The surface this binder covers is made of helices, with oily side chains interspersed among charged and polar ones. It belongs to Mediator of RNA polymerase II transcription subunit 22, and the binder is an 84-residue, three-helix miniprotein. All structures and outcomes here are computed, not measured in a lab.

Target: MSQQHVLPQSKETLLQSYNKRLKDDIKSVMDNFTEIIKTAKIEEETQVSRATQGKQDNYEMHVRAANIVRAGESLMKLVSDLKQLLILSDFPSVNEAIKQLNQQLRSLQEECDKKLTALRDEISMDFYELEEEYYSSRYK

Starting binder: SDELEEILDIVDEIQDALQNPDDPDDIIELLLKIVTKFNKMAKRALKDPSISPHVKAALARIAAFFDRVGDDLEDLIRHYIRRN

Structure prediction before any mutation:
């Protein structure tokens, strides 16, 4: 009985919770960052600095920066939770890595058998071919 | 600005990926893109000499924080993507 591609119901609820946390954190960062930028543009355009407005803008900037840091800390916790979830789900990829290692070992066995046969047929054979091309990073 | 619109597009991509969690590595890469864009926006705004000191202080704090988040996301991507 396999559940490889269907997450348990409790994990589906957890992923929906992650989705909501992501939306809320990103929205909070965007809203607060936009207000900081709007404030900077208004000061640039008008060239007017009111003394009482300056005190209110300073307090608001501190509050908005704190909200962005709080949302960023929530994003860091989300990253940490996703890291743990990915580690727990990494067992299938470990099994795939073991399969790939077994395939490589089989290829080495076949190569060794070829070389042993070639040593027995030492009279007439040429070994050949180098055919490997290296890729740069797959991410561009 | 153009960066904010790009961030909204990436958020939509993440939300779609979370609904179909076939490849969680894509979600982590998309988060790195968002953090990088926020960091770029904060650092670009810091270069404007006309911003007030309190806006500058707020943006500097934000940029330093997103540098840290970006480093953590890059480490996570290196751990999972390069090993697979």
């Amino acid at each position: 009985m396999s559940q490889q591609h269907v997450l348990p119901q409790s994990k589906e609820t957890l992923l929906q919770s992650y989705n909501k946390r992501l939306k809320d954190d990103i929205k909070s960062v965007m809203d607060n960052f936009t207000e900081i930028i709007k404030t900077a543009k208004i000061e640039e355009e008008t060239q007017v600095s009111r003394a009482t407005q300056g005190k209110q803008d300073n307090y608001e900037m501190h509050v908005r920066a704190a909200n962005i840091v709080r949302a960023g800390e929530s994003l860091m916790k989300l990253v940490s939770d996703l890291k743990q979830l990915l580690i727990l789900s990494d067992f299938p990829s470990v099994n795939e890595a073991i399969k790939q290692l077994n395939q490589q070992l089989r290829s080495l066995q076949e190569e060794c058998d070829k070389k042993l046969t070639a040593l027995r047929d030492e009279i007439s054979m040429d070994f050949y071919e180098l055919e490997e091309e290296y890729y740069s990073s797959r991410y561009k | 600005s153009d960066e904010l619109e790009e961030i909204l597009d990436i958020v939509d991509e993440i939300q779609d990926a979370l609904q179909n969690p076939d490849d969680p590595d894509d979600i982590i890469e998309l988060l790195l893109k968002i953090v990088t864009k926020f960091n770029k926006m904060a650092k670009r705004a810091l270069k404007d000499p006309s911003i007030s000191p309190h806006v500058k202080a707020a943006l500097a704090r934000i940029a330093a924080f997103f540098d840290r988040v970006g480093d953590d996301l890059e480490d996570l991507i290196r751990h999972y993507i390069r090993r697979n």

Each variant edits the best binder so far, called the parent. The starting design has no reliable placement on the target, so its contacts are unknown.

The first variant is His54Gly/Ile62Gly, both in binder helix 3. Its predicted grip loosens. It has no dependable pose to explain why, though glycine generally destabilizes helices.

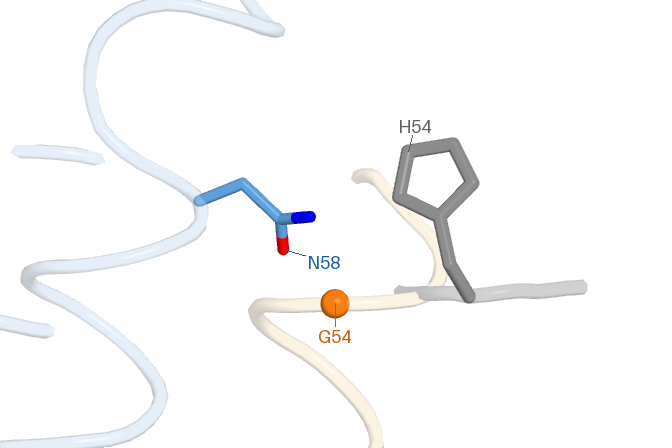
His54Gly near target Asn58, with the old side chain in gray, the new residue in orange and the target in blue. These views use one predicted model apiece and draw its polar contacts as dashes; a bond that most other predictions lack is treated as absent in the text.

Gln19Asn/Tyr80Leu shortens an amide in helix 1 and removes a ring from helix 3. It is predicted to bind much like the parent, still without a settled position, and is set aside.

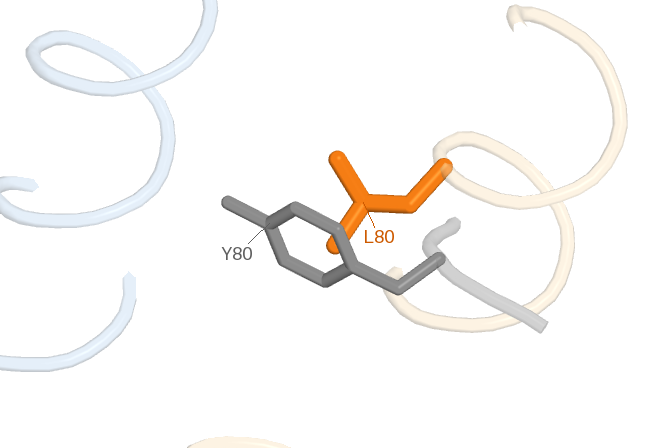
Tyr80Leu, with no target residue close enough to draw.

Leu18Thr/Ile62Trp makes helix 1 more polar and helix 3 bulkier. The modelled complex is less stable, and its geometry is too uncertain to say why.

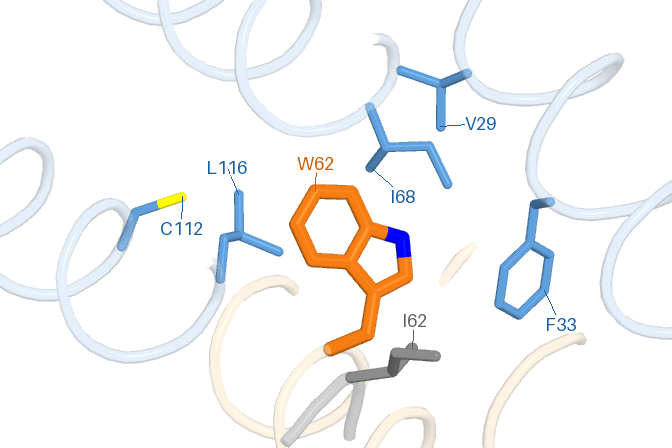
Ile62Trp with target Val29, Phe33 and Ile68.

Ala45Gly/Ile62Gln puts glycine in helix 2 and an amide in helix 3. The computed grip weakens, again without trustworthy contacts. Every replacement of binder Ile62 so far has fared worse, but each came with a second edit.

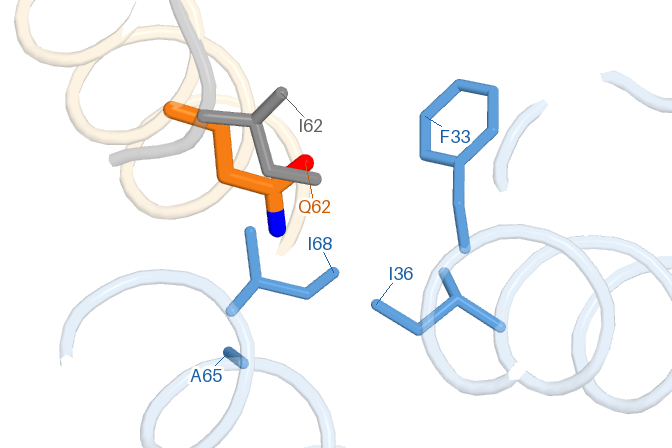
Ile62Gln among target Phe33, Ile36, Ala65 and Ile68.

Met41Leu/Ala58Ile swaps hydrophobic side chains in helices 2 and 3. Predicted binding is about the same and the placement remains unclear, so the parent stays.

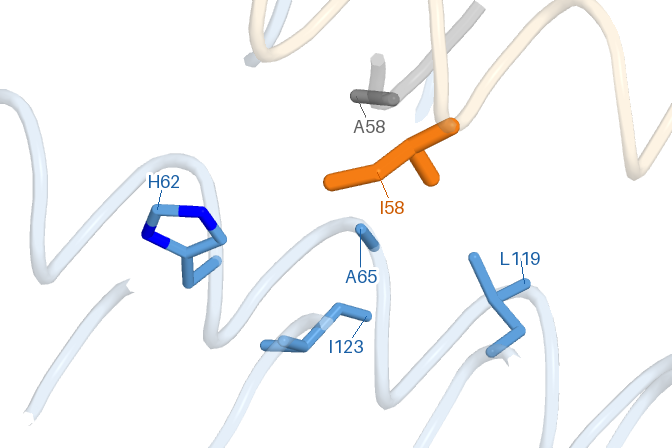
Ala58Ile near target His62, Ala65, Leu119 and Ile123.

Glu29Tyr trades an acid for an aromatic ring in helix 2. The complex is expected to be about equally stable. No convincing pose emerges, and the edit is dropped.

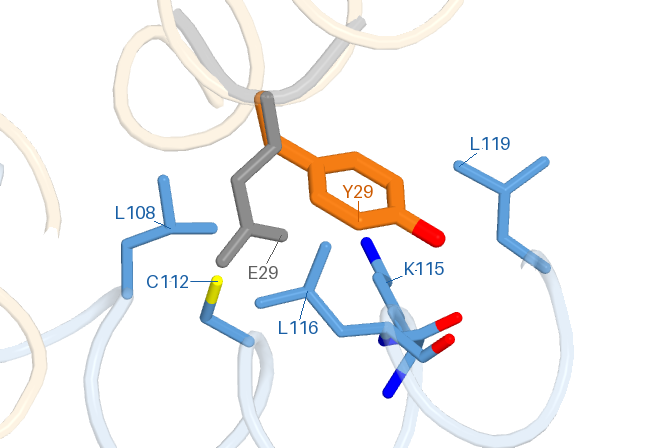
Glu29Tyr near target Leu108, Cys112, Lys115 and Leu116.

Ala42Arg/Ala58Asp adds charges to helices 2 and 3. The predicted hold slackens, with no reliable contacts to account for it.

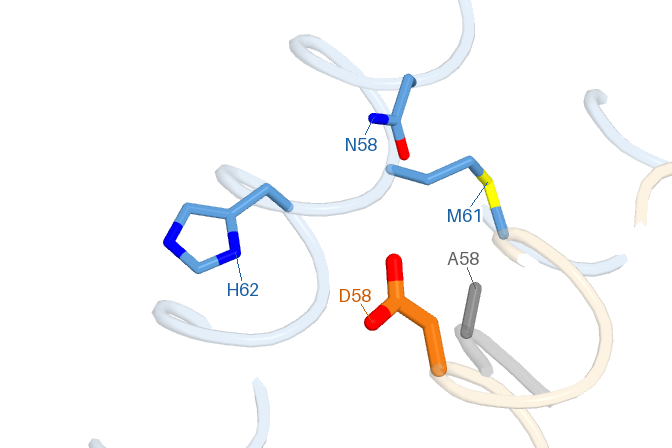
Ala58Asp beside target Asn58, Met61 and His62.

His54Ala, on its own, reduces a polar ring in helix 3 to a methyl group. This variant is predicted to bind more tightly and becomes the parent. The binder now has a definite pose, with its Ala54 against target Asn58 and Met61. Alanine probably fits where histidine was too bulky, while supporting the helix better than glycine.

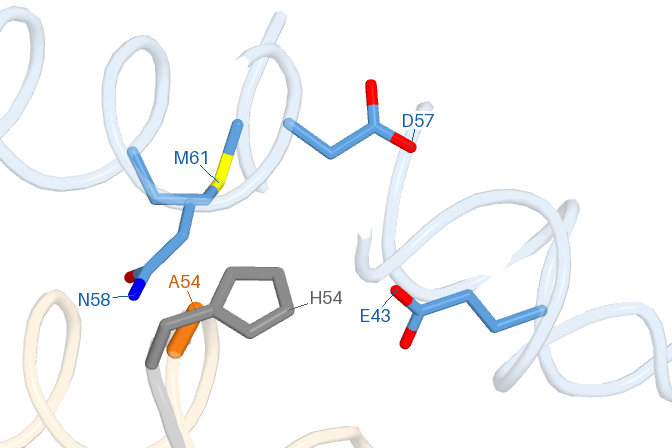
His54Ala with target Glu43, Asp57, Asn58 and Met61.

Ile27Gly/Phe65Gln replaces a helix 2 isoleucine that touches target Leu82 and a helix 3 ring lying across target Val69, Gly72 and Glu73. Modelled stability is about unchanged, and the parent stays. In a shifted pose, the Gly27 backbone hydrogen-bonds to target Asn102, while Gln65 touches target Val69 and Gly72 and bonds to the former's backbone. These and other gains may offset packing lost elsewhere.

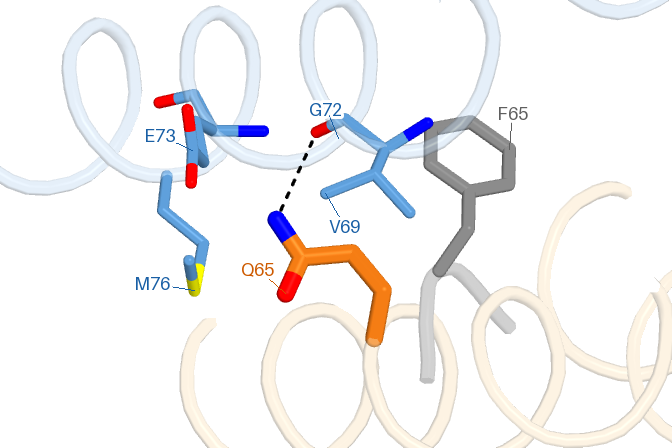
Phe65Gln with target Val69, Gly72, Glu73 and Met76.

Phe65Val replaces the same ring with a short, branched side chain. The predicted grip loosens. Valine still meets target Val69 and Gly72 but misses Glu73, and the binder shifts. It probably covers too little surface, and cannot compensate with a side-chain hydrogen bond as glutamine might.

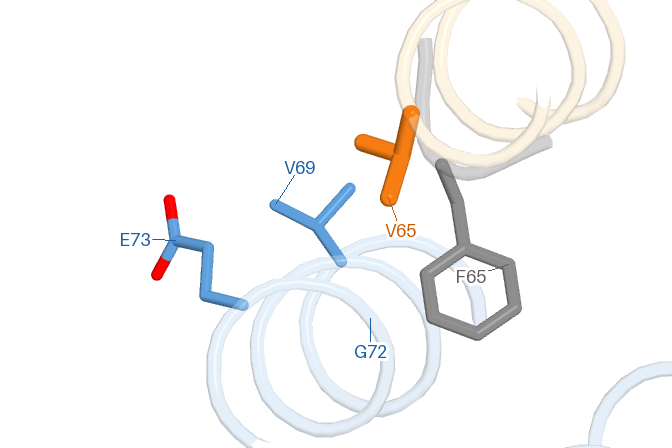
Phe65Val with target Val69, Gly72 and Glu73.

Ala54Arg/Arg82Leu changes the alanine resting on target Asn58 and Met61, plus a helix 3 arginine with no lasting contact. Computed binding is weaker, and the pose becomes uncertain again. Crowding at binder position 54 is a plausible cause, though the edits are not separated.

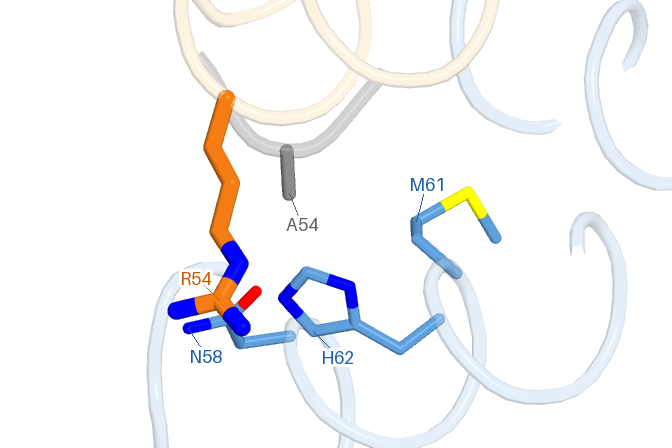
Ala54Arg laid onto the parent's pose, near target Asn58, Met61 and His62.

Ile14Glu/Tyr80Asp replaces a helix 1 residue with no regular target partner and a helix 3 tyrosine leaning on target Lys83. The predicted complex is far more stable, and both edits carry forward. Asp80 forms a salt bridge with that lysine, while Glu14 still has no partner. The pose also shifts, bringing binder Ile27 and Leu30 onto target Leu105. Charge pairing is an appealing explanation, but either edit could contribute.

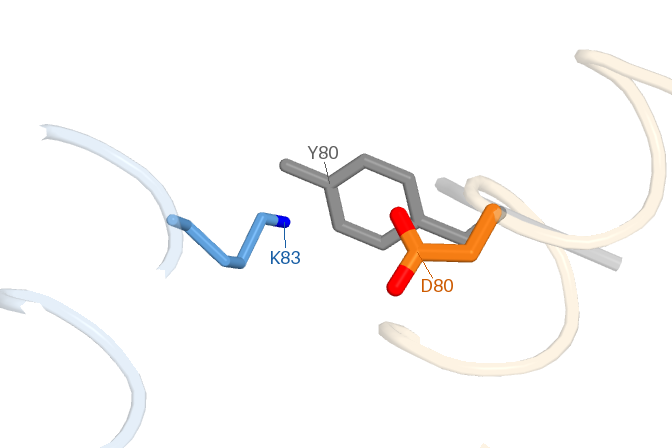
Tyr80Asp beside target Lys83.

Ala42Phe/Ile62Val enlarges a helix 2 residue touching target Phe33 and trims a helix 3 residue touching target Ala65 and Ile68. The modelled grip is far looser. The binder sits differently, with Phe42 against target Val29, Phe33 and Ile68, and Val62 against target Ile68 and Val69. The large ring may force a poorer fit, or the shorter valine may fill its space less well.

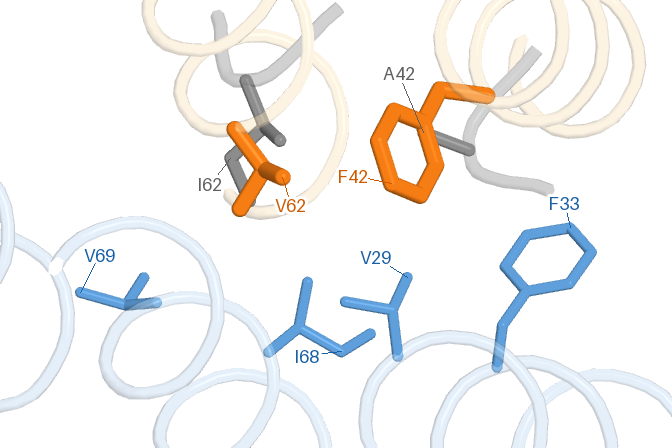
Ala42Phe/Ile62Val with target Val29, Phe33, Ile68 and Val69.

Asp25Glu/Ala45Glu edits helix 2, where the aspartate has no consistent contact and the alanine only grazes target Ile37 and Met125. Expected binding is about level with the parent, which is kept. Glu45 rests against target Ile37 and Glu25 remains free. Elsewhere, new packing on target Ile98 may balance a lost hydrogen bond to target Asn102.

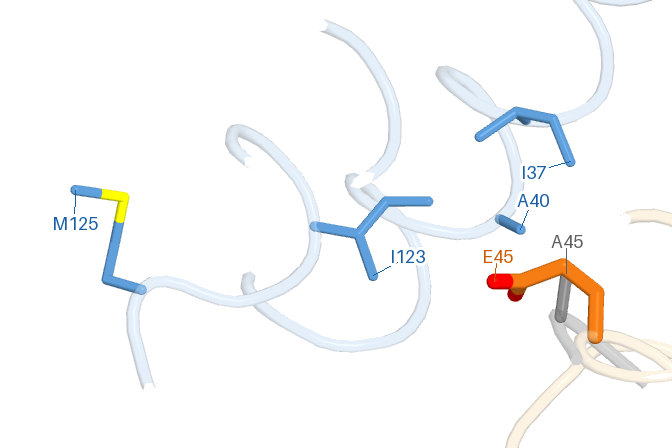
Ala45Glu near target Ile37, Ala40, Ile123 and Met125.

Ala58Ile/Leu73Val alters helix 3 residues that sit on target Met61 and Met76, respectively. The computed complex is far less stable. As the pose shifts, Ile58 keeps its partner, but Val73 loses its methionine and merely brushes target Val79. Lost reach is a likely cause, although extra bulk at binder position 58 may also matter.

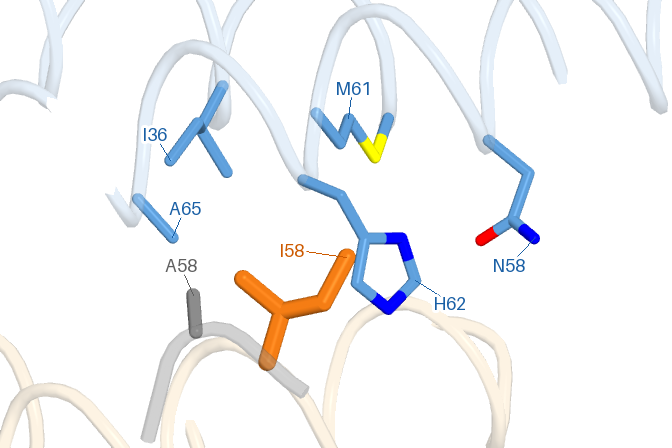
Ala58Ile among target Ile36, Asn58, Met61, His62 and Ala65.

Pro21Ala/Val69Tyr changes a loop proline without a steady partner and a helix 3 valine touching target Met76. The variant is predicted to bind more tightly, and both edits are kept. The Ala21 backbone hydrogen-bonds to target Lys23. Tyr69 lies against target Gly72 and Met76 and bonds to the glycine's backbone. The binder shifts, giving up contacts with target Asn102 and Leu105 as its N-terminal end meets target Ala40 and Glu44. A freer loop and a longer side chain with a polar tip could both help.

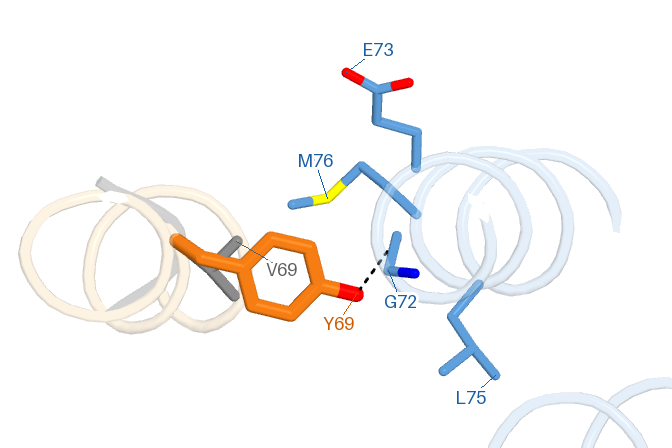
Val69Tyr with target Gly72, Glu73, Leu75 and Met76.

The best design overall is therefore Ile14Glu/Pro21Ala/His54Ala/Val69Tyr/Tyr80Asp. Its interface is modelled with confidence, and its predicted binding is far better than at the start.

Final binder: SDELEEILDIVDEEQDALQNADDPDDIIELLLKIVTKFNKMAKRALKDPSISPAVKAALARIAAFFDRYGDDLEDLIRHDIRRN

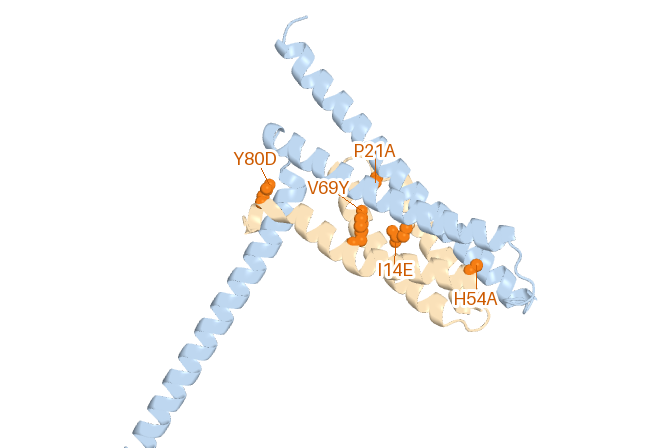
The final complex, with the target in pale blue, the binder in pale orange and the edited side chains as orange spheres.

Against this target, the predictions favor a close-fitting hydrophobic face. Binder Leu4, Ile7 and Leu8 cover target Ile37, while binder Val11, Phe38, Met41 and Ala42 surround target Phe33. Along binder helix 3, Ile62 meets target Ala65 and Ile68, the rings of Phe65 and Tyr69 cover target Gly72, and Leu73 and Leu76 reach target Met76 and Val79. Polar partners border this face: binder Asp80 pairs with target Lys83, binder Glu5 with target Lys41, and the backbone around binder Ala21 with target Lys23.

The clearest preferences, each from a single edit, are for a small alanine over histidine at binder position 54 and for phenylalanine over valine at 65. Paired edits suggest, less certainly, keeping positions 42 and 58 small, isoleucine at 62, leucine at 73 and an acid at 80. The predictions argue against adding bulk where the helices approach closely, and against shortening the hydrophobic side chains that span the wider gaps.